# Editing a minibinder against a DsrE/DsrF-like protein

The target is a DsrE/DsrF-like family protein from Euzebya.

Target sequence: MIASAALVLNAGSANEQTITALGLVERLVERGVTVRVFAHDEAAVLSAGTHPVARAVEGLIRKGVLGGPLQWIVETDASVALGVDGRQATGVIEGDHAELWGVVRDADLVLSVGVGS

Starting binder: DDSIDDFLDKLFDAKIGEEYTAILSGITLKISKDKDGSIHVSSDDPNTPFPFGKDEDTKEKLYAFLKKLN

Predicted starting complex, target first:
């Protein structure tokens, strides 16, 4: 049984893979799965207020309260480096590698979405 | 388009010893379940993210990959 899932994102563009990742999060939450997203590198911009998908990210965070737990975690160093640490959507959690270790280790399912290698 | 639902249905309902094919974002994925209940997802596209189940060796591979990025 899959009770928890981790999605690790590394791409910051609103491309087909990013849209698919958001759809995966939505459908997992609707199935009652505990979902933790860890956005590192360029993906730290996805939840920043000016990004095309940021409204969708905010909506998913609100849906998690209604349909099941969702945590959207952004790597702090990446958020600062990209200049978006002050513009993250409400409910976004800032984290480091310790959070990444925990998210990946504890999940029943781990998905990595973005550019390879 | 129901491709995400199709993928998740196969993932959640996988039977031991059976292999399934799903298409997600135009990428062909293979889903299988081993005798010990471990679920494996693979792709023939080297740039495609690889979903992982409860297999600790698979999680270690993902984590090692992420460490190299930092």
């Amino acid at each position: 049984m899959i009770a928890s899932a981790a999605l690790v994102l590394n791409a910051g563009s609103a491309n087909e893979q990013t849209i698919t990742a958001l759809g995966l999060v939505e459908r997992l939450v609707e199935r009652g799965v505990t979902v933790r997203v860890f956005a590192h590198d360029e993906a730290a911009v996805l939840s920043a207020g000016t990004h095309p998908v940021a409204r969708a990210v905010e909506g998913l965070i609100r849906k998690g309260v209604l349909g099941g737990p969702l945590q959207w975690i952004v790597e702090t160093d990446a958020s600062v480096a990209l200049g978006v640490d002050g513009r993250q959507a409400t409910g976004v959690i800032e984290g480091d590698h310790a959070e990444l270790w925990g998210v990946v280790r504890d999940a029943d399912l781990v998905l990595s979405v973005g550019v390879g290698s | 388009d129901d491709s995400i639902d199709d993928f998740l249905d196969k993932l959640f309902d996988a039977k031991i010893g059976e292999e399934y094919t799903a298409i997600l974002s135009g990428i062909t994925l293979k889903i299988s379940k081993d005798k010990d209940g471990s679920i494996h997802v693979s792709s023939d596209d080297p740039n495609t993210p690889f979903p992982f189940g409860k297999d600790e060796d698979t999680k270690e591979k993902l984590y090692a990959f992420l460490k190299k990025l930092n």

Structures and effects on binding all come from computation, and none is an experimental measurement.

## 1. What does V41I do?

Predicted affinity stays about the same, so the starting binder remains the working design. In the binder's third strand, V41 has no steady contact with the target, and the longer isoleucine only grazes target L109, probably too lightly to matter.

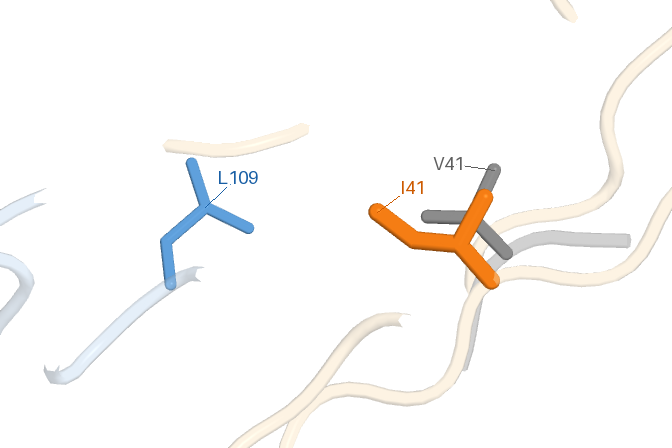
V41I near target L109, with the old side chain gray, the new one orange and target residues blue. Each close-up shows one of several predicted models, with close polar atoms joined by dashes; a bond that most other predictions lack is treated as absent in the text.

## 2. How does S25A+P51Q+K67M fare?

The modelled interface improves, making this the working design. Loop residue A25 still rests against target E16 but lacks serine's hydrogen bond to T20. In the fourth strand, Q51 trades proline's packing on target L111 for a backbone hydrogen bond with S112, plausibly because glutamine has the backbone NH that proline lacks. Binder P49 also gains a backbone bond with target G114. In the second helix, M67 reaches target H97, where lysine had no steady contact. No edit can take sole credit.

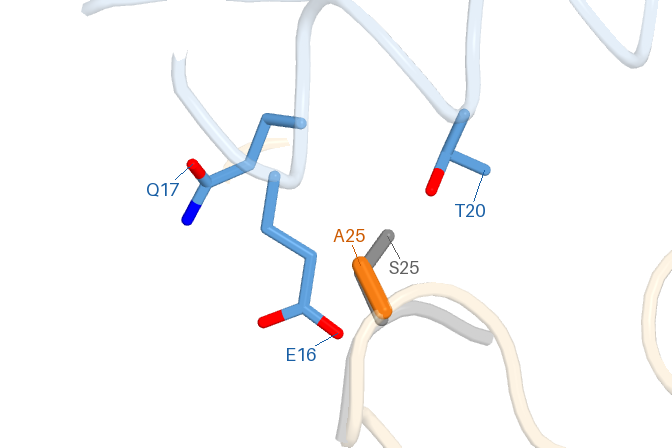
S25A with target E16, Q17 and T20.

## 3. What comes of A25V?

Predicted binding hardly moves, and alanine stays. Valine keeps the contact with target E16 and adds T20, but binder L24 loses its own contact with T20, so the changes may cancel.

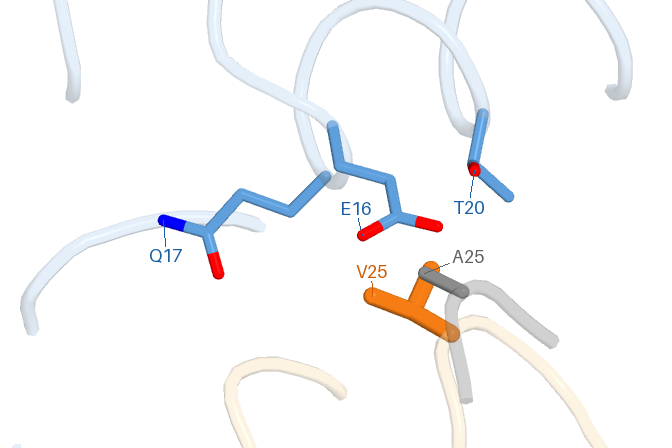
A25V with target E16, Q17 and T20.

## 4. What happens with P49G+Y63F+F65M?

The modelled interface is about as good as before, and the edits are set aside. Loop residue G49 loses proline's packing on target Q17 but keeps the backbone bond with G114, which needs no side chain. In the second helix, F63 retains target W101 and loses L100, while M65 gives up G116 and S117 and just brushes S112. These side-chain contacts appear to have some leeway.

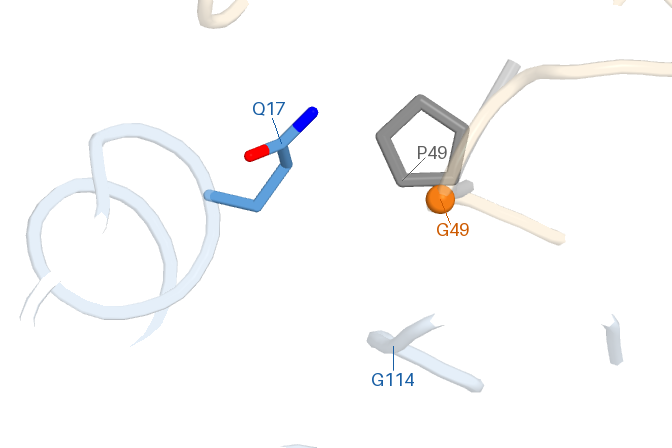
P49G with target Q17 and G114.

## 5. What is the effect of F50T?

Predicted affinity is essentially unchanged, and phenylalanine stays. In the fourth strand, F50 packs against target T20, L111 and V113, whereas the small threonine keeps only L111. The neighbouring backbone bonds with target S112 and G114 also disappear. New packing on target L109, W101 and V115 may compensate.

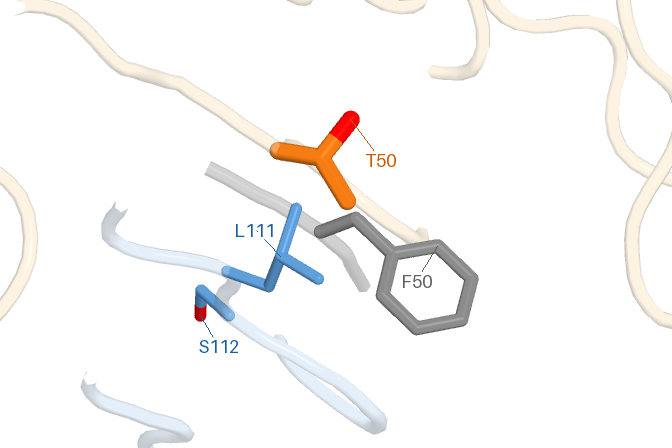
F50T with target L111 and S112, the old binder laid onto the new pose.

## 6. How does F7I+L11P+L69F turn out?

Predicted affinity decreases sharply, and the variant is dropped. In the working design, F7 and L11 of the first helix contact target L24 and I2 respectively, and L69 of the second helix meets target N10 and H40. The variant has no reliable placement, so its contacts cannot be read. Proline disrupts helices, making L11P a suspect, though the other edits may contribute.

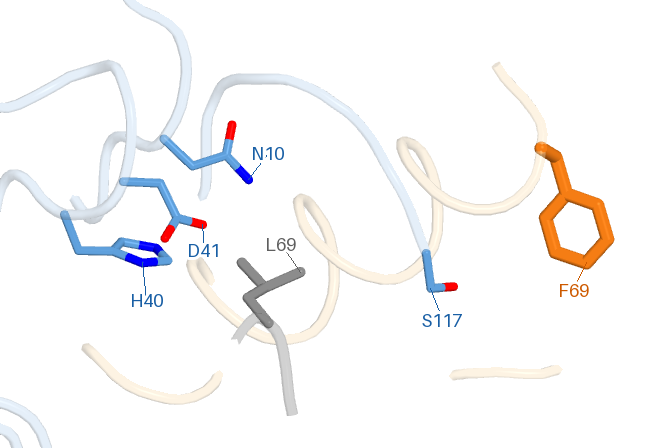
L69F with target N10, H40, D41 and S117, the variant laid onto the earlier design's pose.

## 7. What does L8E+G53W bring?

The modelled interface deteriorates, so neither edit is kept. In the first helix, L8 packs against target L24 and R27. Glutamate forms salt bridges with R27 and R31 but loses the hydrophobic L24 contact, and binder D9 loses its bridge to R31. In the fourth strand, W53 keeps glycine's backbone bond with target V110 and adds packing there, while binder L62 loses that contact. Either a charge in a nonpolar patch or a bulky ring could be responsible.

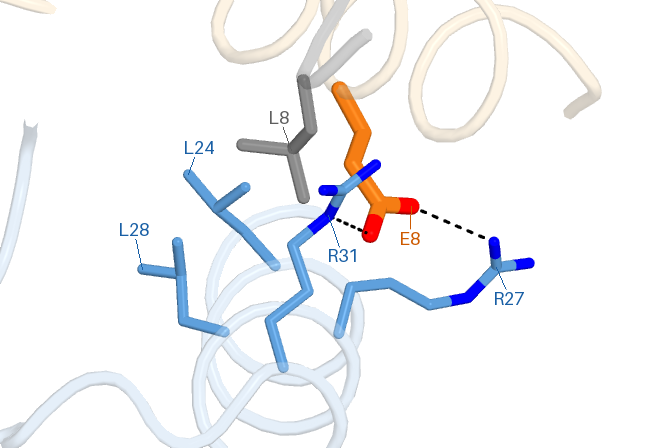
L8E with target L24, R27, L28 and R31.

## 8. Where does D1E+L24F+F50E lead?

The variant is far less likely to bind, by the model, and is discarded. Beforehand, the binder's terminal D1 skims target R27, its first-strand L24 rests on target T20, and its F50 covers target T20, L111 and V113. No dependable arrangement emerges afterwards. Placing glutamate against that largely nonpolar surface could be costly, but its effect is not isolated.

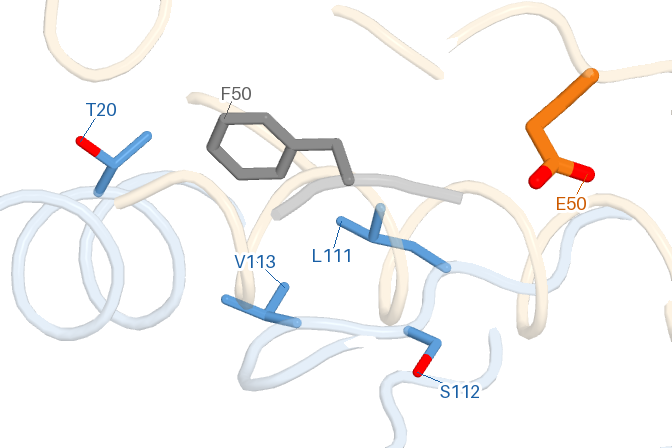
F50E with target T20, L111, S112 and V113, the variant laid onto the earlier design's pose.

## 9. What follows from D9E?

Predicted affinity increases, and E9 enters the working design. In the first helix, aspartate forms a salt bridge with target R31, which glutamate only grazes. Elsewhere, binder N70 gains a hydrogen bond to target H40. The local contacts do not explain the gain, although glutamate's greater preference for helices might.

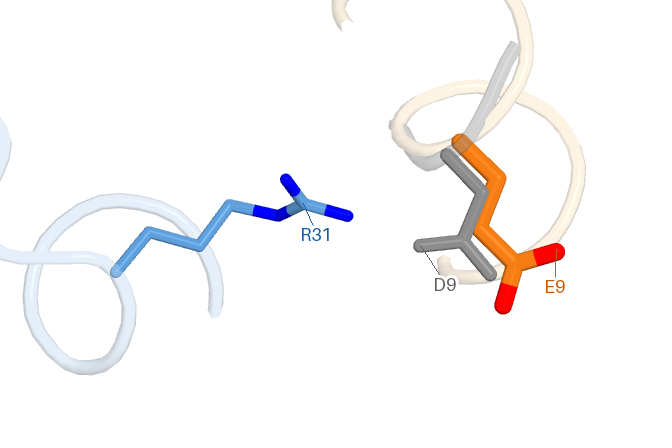
D9E with target R31.

## 10. What does G53A do?

This edit is predicted to boost binding greatly and is carried forward. Alanine preserves the fourth strand's backbone bond with target V110. Binder K54 and K59 gain hydrogen bonds to the backbone of target D108 and V104 respectively, while N70 loses its bond to H40. Alanine is less flexible than glycine and may steady the paired strand without the bulk of the tryptophan in step 7.

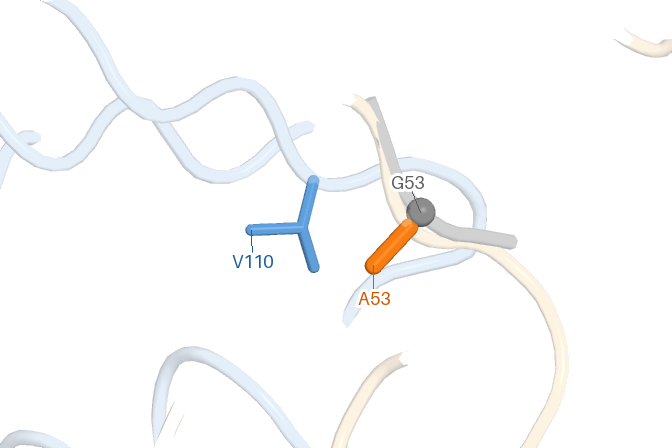
G53A with target V110.

## 11. How does F50T+L66M fare?

The modelled interface deteriorates badly, and the working design stands. T50 again keeps target L111 and loses V113, and the backbone bonds with S112 and G114 vanish. In the second helix, L66 packs against target V8 and H40, but methionine retains only V8. F50T alone was neutral in step 5, which casts suspicion on L66M, although the surrounding design has since changed.

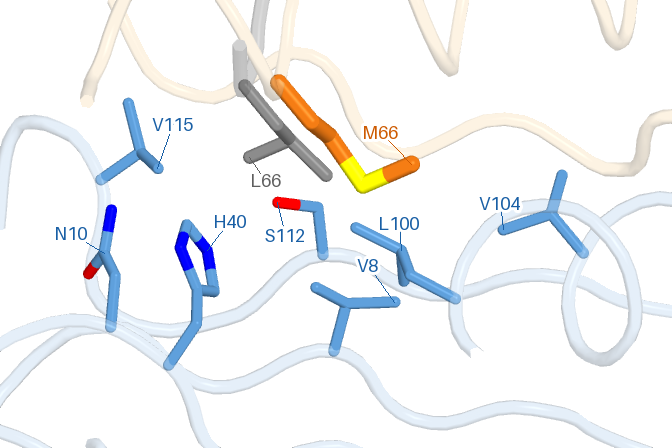
L66M with target V8, N10, H40, L100, V104, S112 and V115.

## 12. What happens with D5E+K59W+L66E?

Predicted affinity decreases steeply, so all are rejected. In the first helix, E5 keeps the salt bridge to target R27 and adds R31. In the second, K59 hydrogen-bonds to the backbone of target V104, R105 and A107, where a helix ends and exposed carbonyls suit a positive charge. Tryptophan packs against L100, W101 and V104 but makes none of those bonds. E66 retains target H40 and bonds to S112, yet loses nonpolar V8. Either loss could outweigh the added bridge.

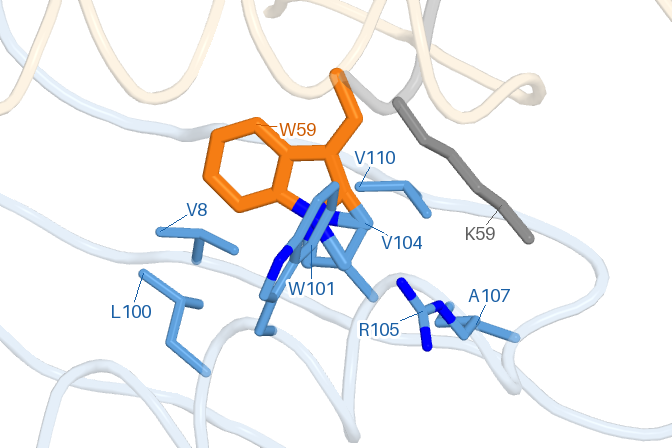
K59W with target V8, L100, W101, V104, R105, A107 and V110.

## 13. What comes of S38D+N70S?

The variant is more likely to bind, by the model, and becomes the working design. Position 38, in the third strand, has no steady target contact before or after. At the binder's tip, N70 only skims target D41, whereas the shorter serine hydrogen-bonds to H40. That bond may help, but an indirect effect of D38 cannot be excluded.

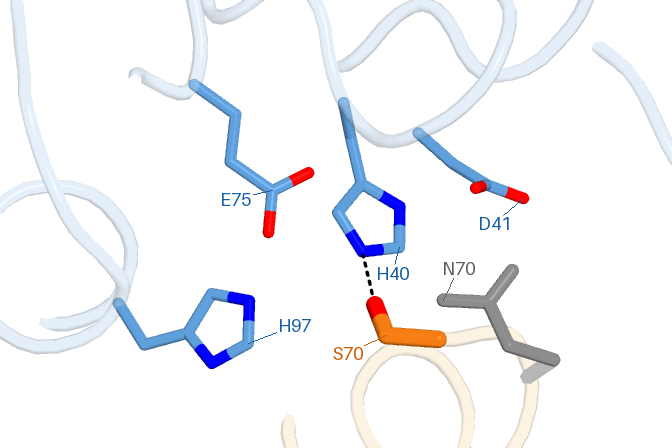
N70S with target H40, D41, E75 and H97.

## 14. What is the effect of F50M?

The edit is predicted to diminish binding and is not kept. Methionine retains target L111 and trades V113 for Q17 and T20, while binder L66 loses a backbone hydrogen bond to target H40. The ring may fit this design better, but losing V113 is an incomplete explanation, since threonine lost it without penalty in step 5.

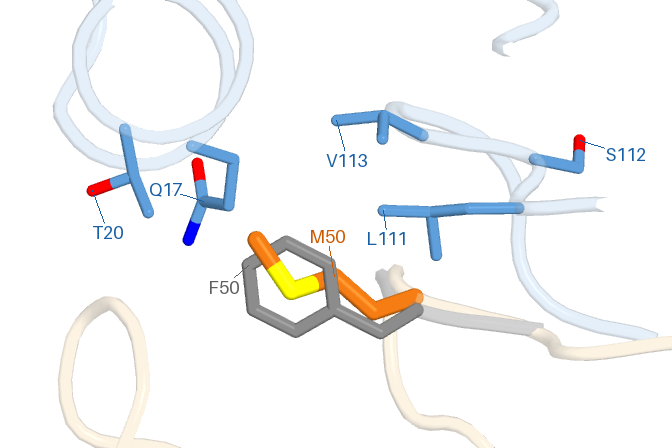
F50M with target Q17, T20, L111, S112 and V113.

## 15. How does L66V turn out?

Predicted affinity decreases, and leucine stays. Valine still touches target H40 and picks up L100, but loses V8 and the backbone bond to H40. Binder S70 also loses its bond to H40. Shorter and less suited to helices, valine may seat this end of the binder less well. Together with steps 11 and 12, this suggests a preference for leucine's shape.

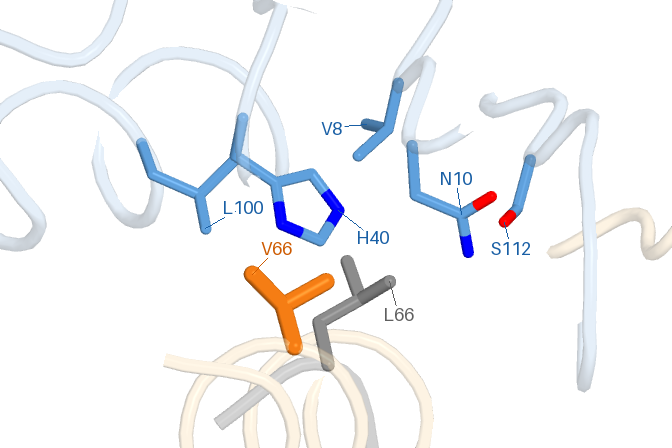
L66V with target V8, N10, H40, L100 and S112.

## 16. What does F7M bring?

The modelled interface deteriorates, so the edit is dropped. F7 packs against target L24, which methionine hardly reaches. A broad, rigid ring probably covers that leucine better, and new contacts from binder L24 and A25 do not appear to make up the difference.

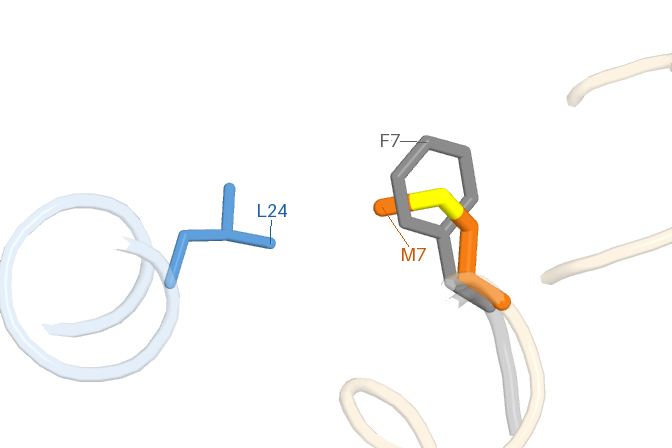
F7M with target L24.

## 17. Where does E60Y+F65Y lead?

Predicted affinity holds about level, leaving the working design unchanged. In the second helix, Y60 rests on target W101 as glutamate did, and Y65 reaches target V115, where phenylalanine now has no steady contact. Binder F52 loses target L109, perhaps offsetting that addition.

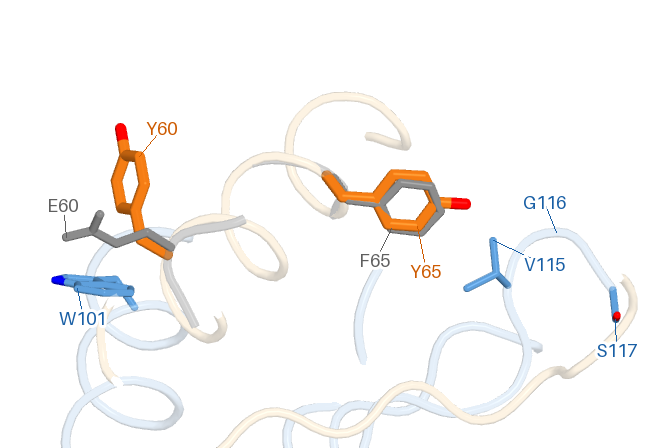
E60Y+F65Y with target W101, V115, G116 and S117.

## What this target wants

The best design comes from step 13 and has far higher predicted affinity than the start, with a confidently modelled interface. It carries D9E+S25A+S38D+P51Q+G53A+K67M+N70S.

Final binder: DDSIDDFLEKLFDAKIGEEYTAILAGITLKISKDKDGDIHVSSDDPNTPFQFAKDEDTKEKLYAFLMKLS

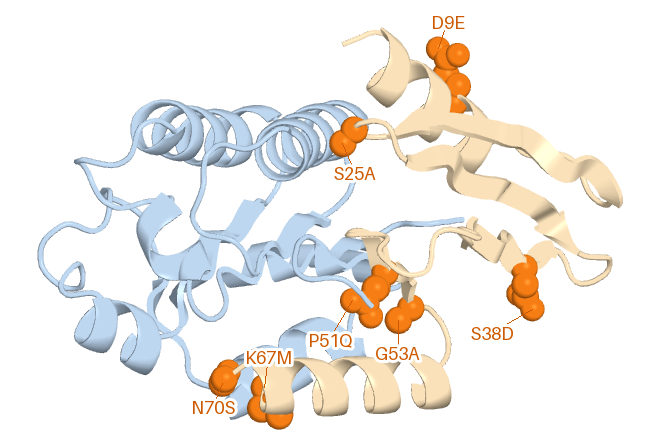
The final complex, with the target pale blue, the binder pale orange and side chains that differ from the start as orange spheres.

The predictions favor a binder that pairs with the target's strand and packs a helix on either side. Binder P49, Q51 and A53 make backbone bonds with target G114, S112 and V110, while F50 and F52 cover L109, L111 and V113. Alanine at 53 gives the clearest single gain.

In the first helix, the favored designs present hydrophobic I4, F7, L8, L11 and F12 to a surface around target I2, L24 and L28, with acidic D5 beside target R27. Glutamate is preferred to aspartate at binder position 9. In the second helix, they keep K59 for the backbone of target V104, R105 and A107, an aromatic at 63 against target W101, and L66 against target V8 and H40. A small polar S70 bonds to that histidine.

The predictions argue against methionine at binder positions 7 or 50 and valine at 66. Less certainly, because these edits come in groups, they discourage helix proline at 11, acids at 8, 50 or 66, and tryptophan at 53 or 59. Extra bulk at 25, 41, 60 or 65 shows no predicted benefit, and added salt bridges do not rescue variants that lose packing or hydrogen bonds.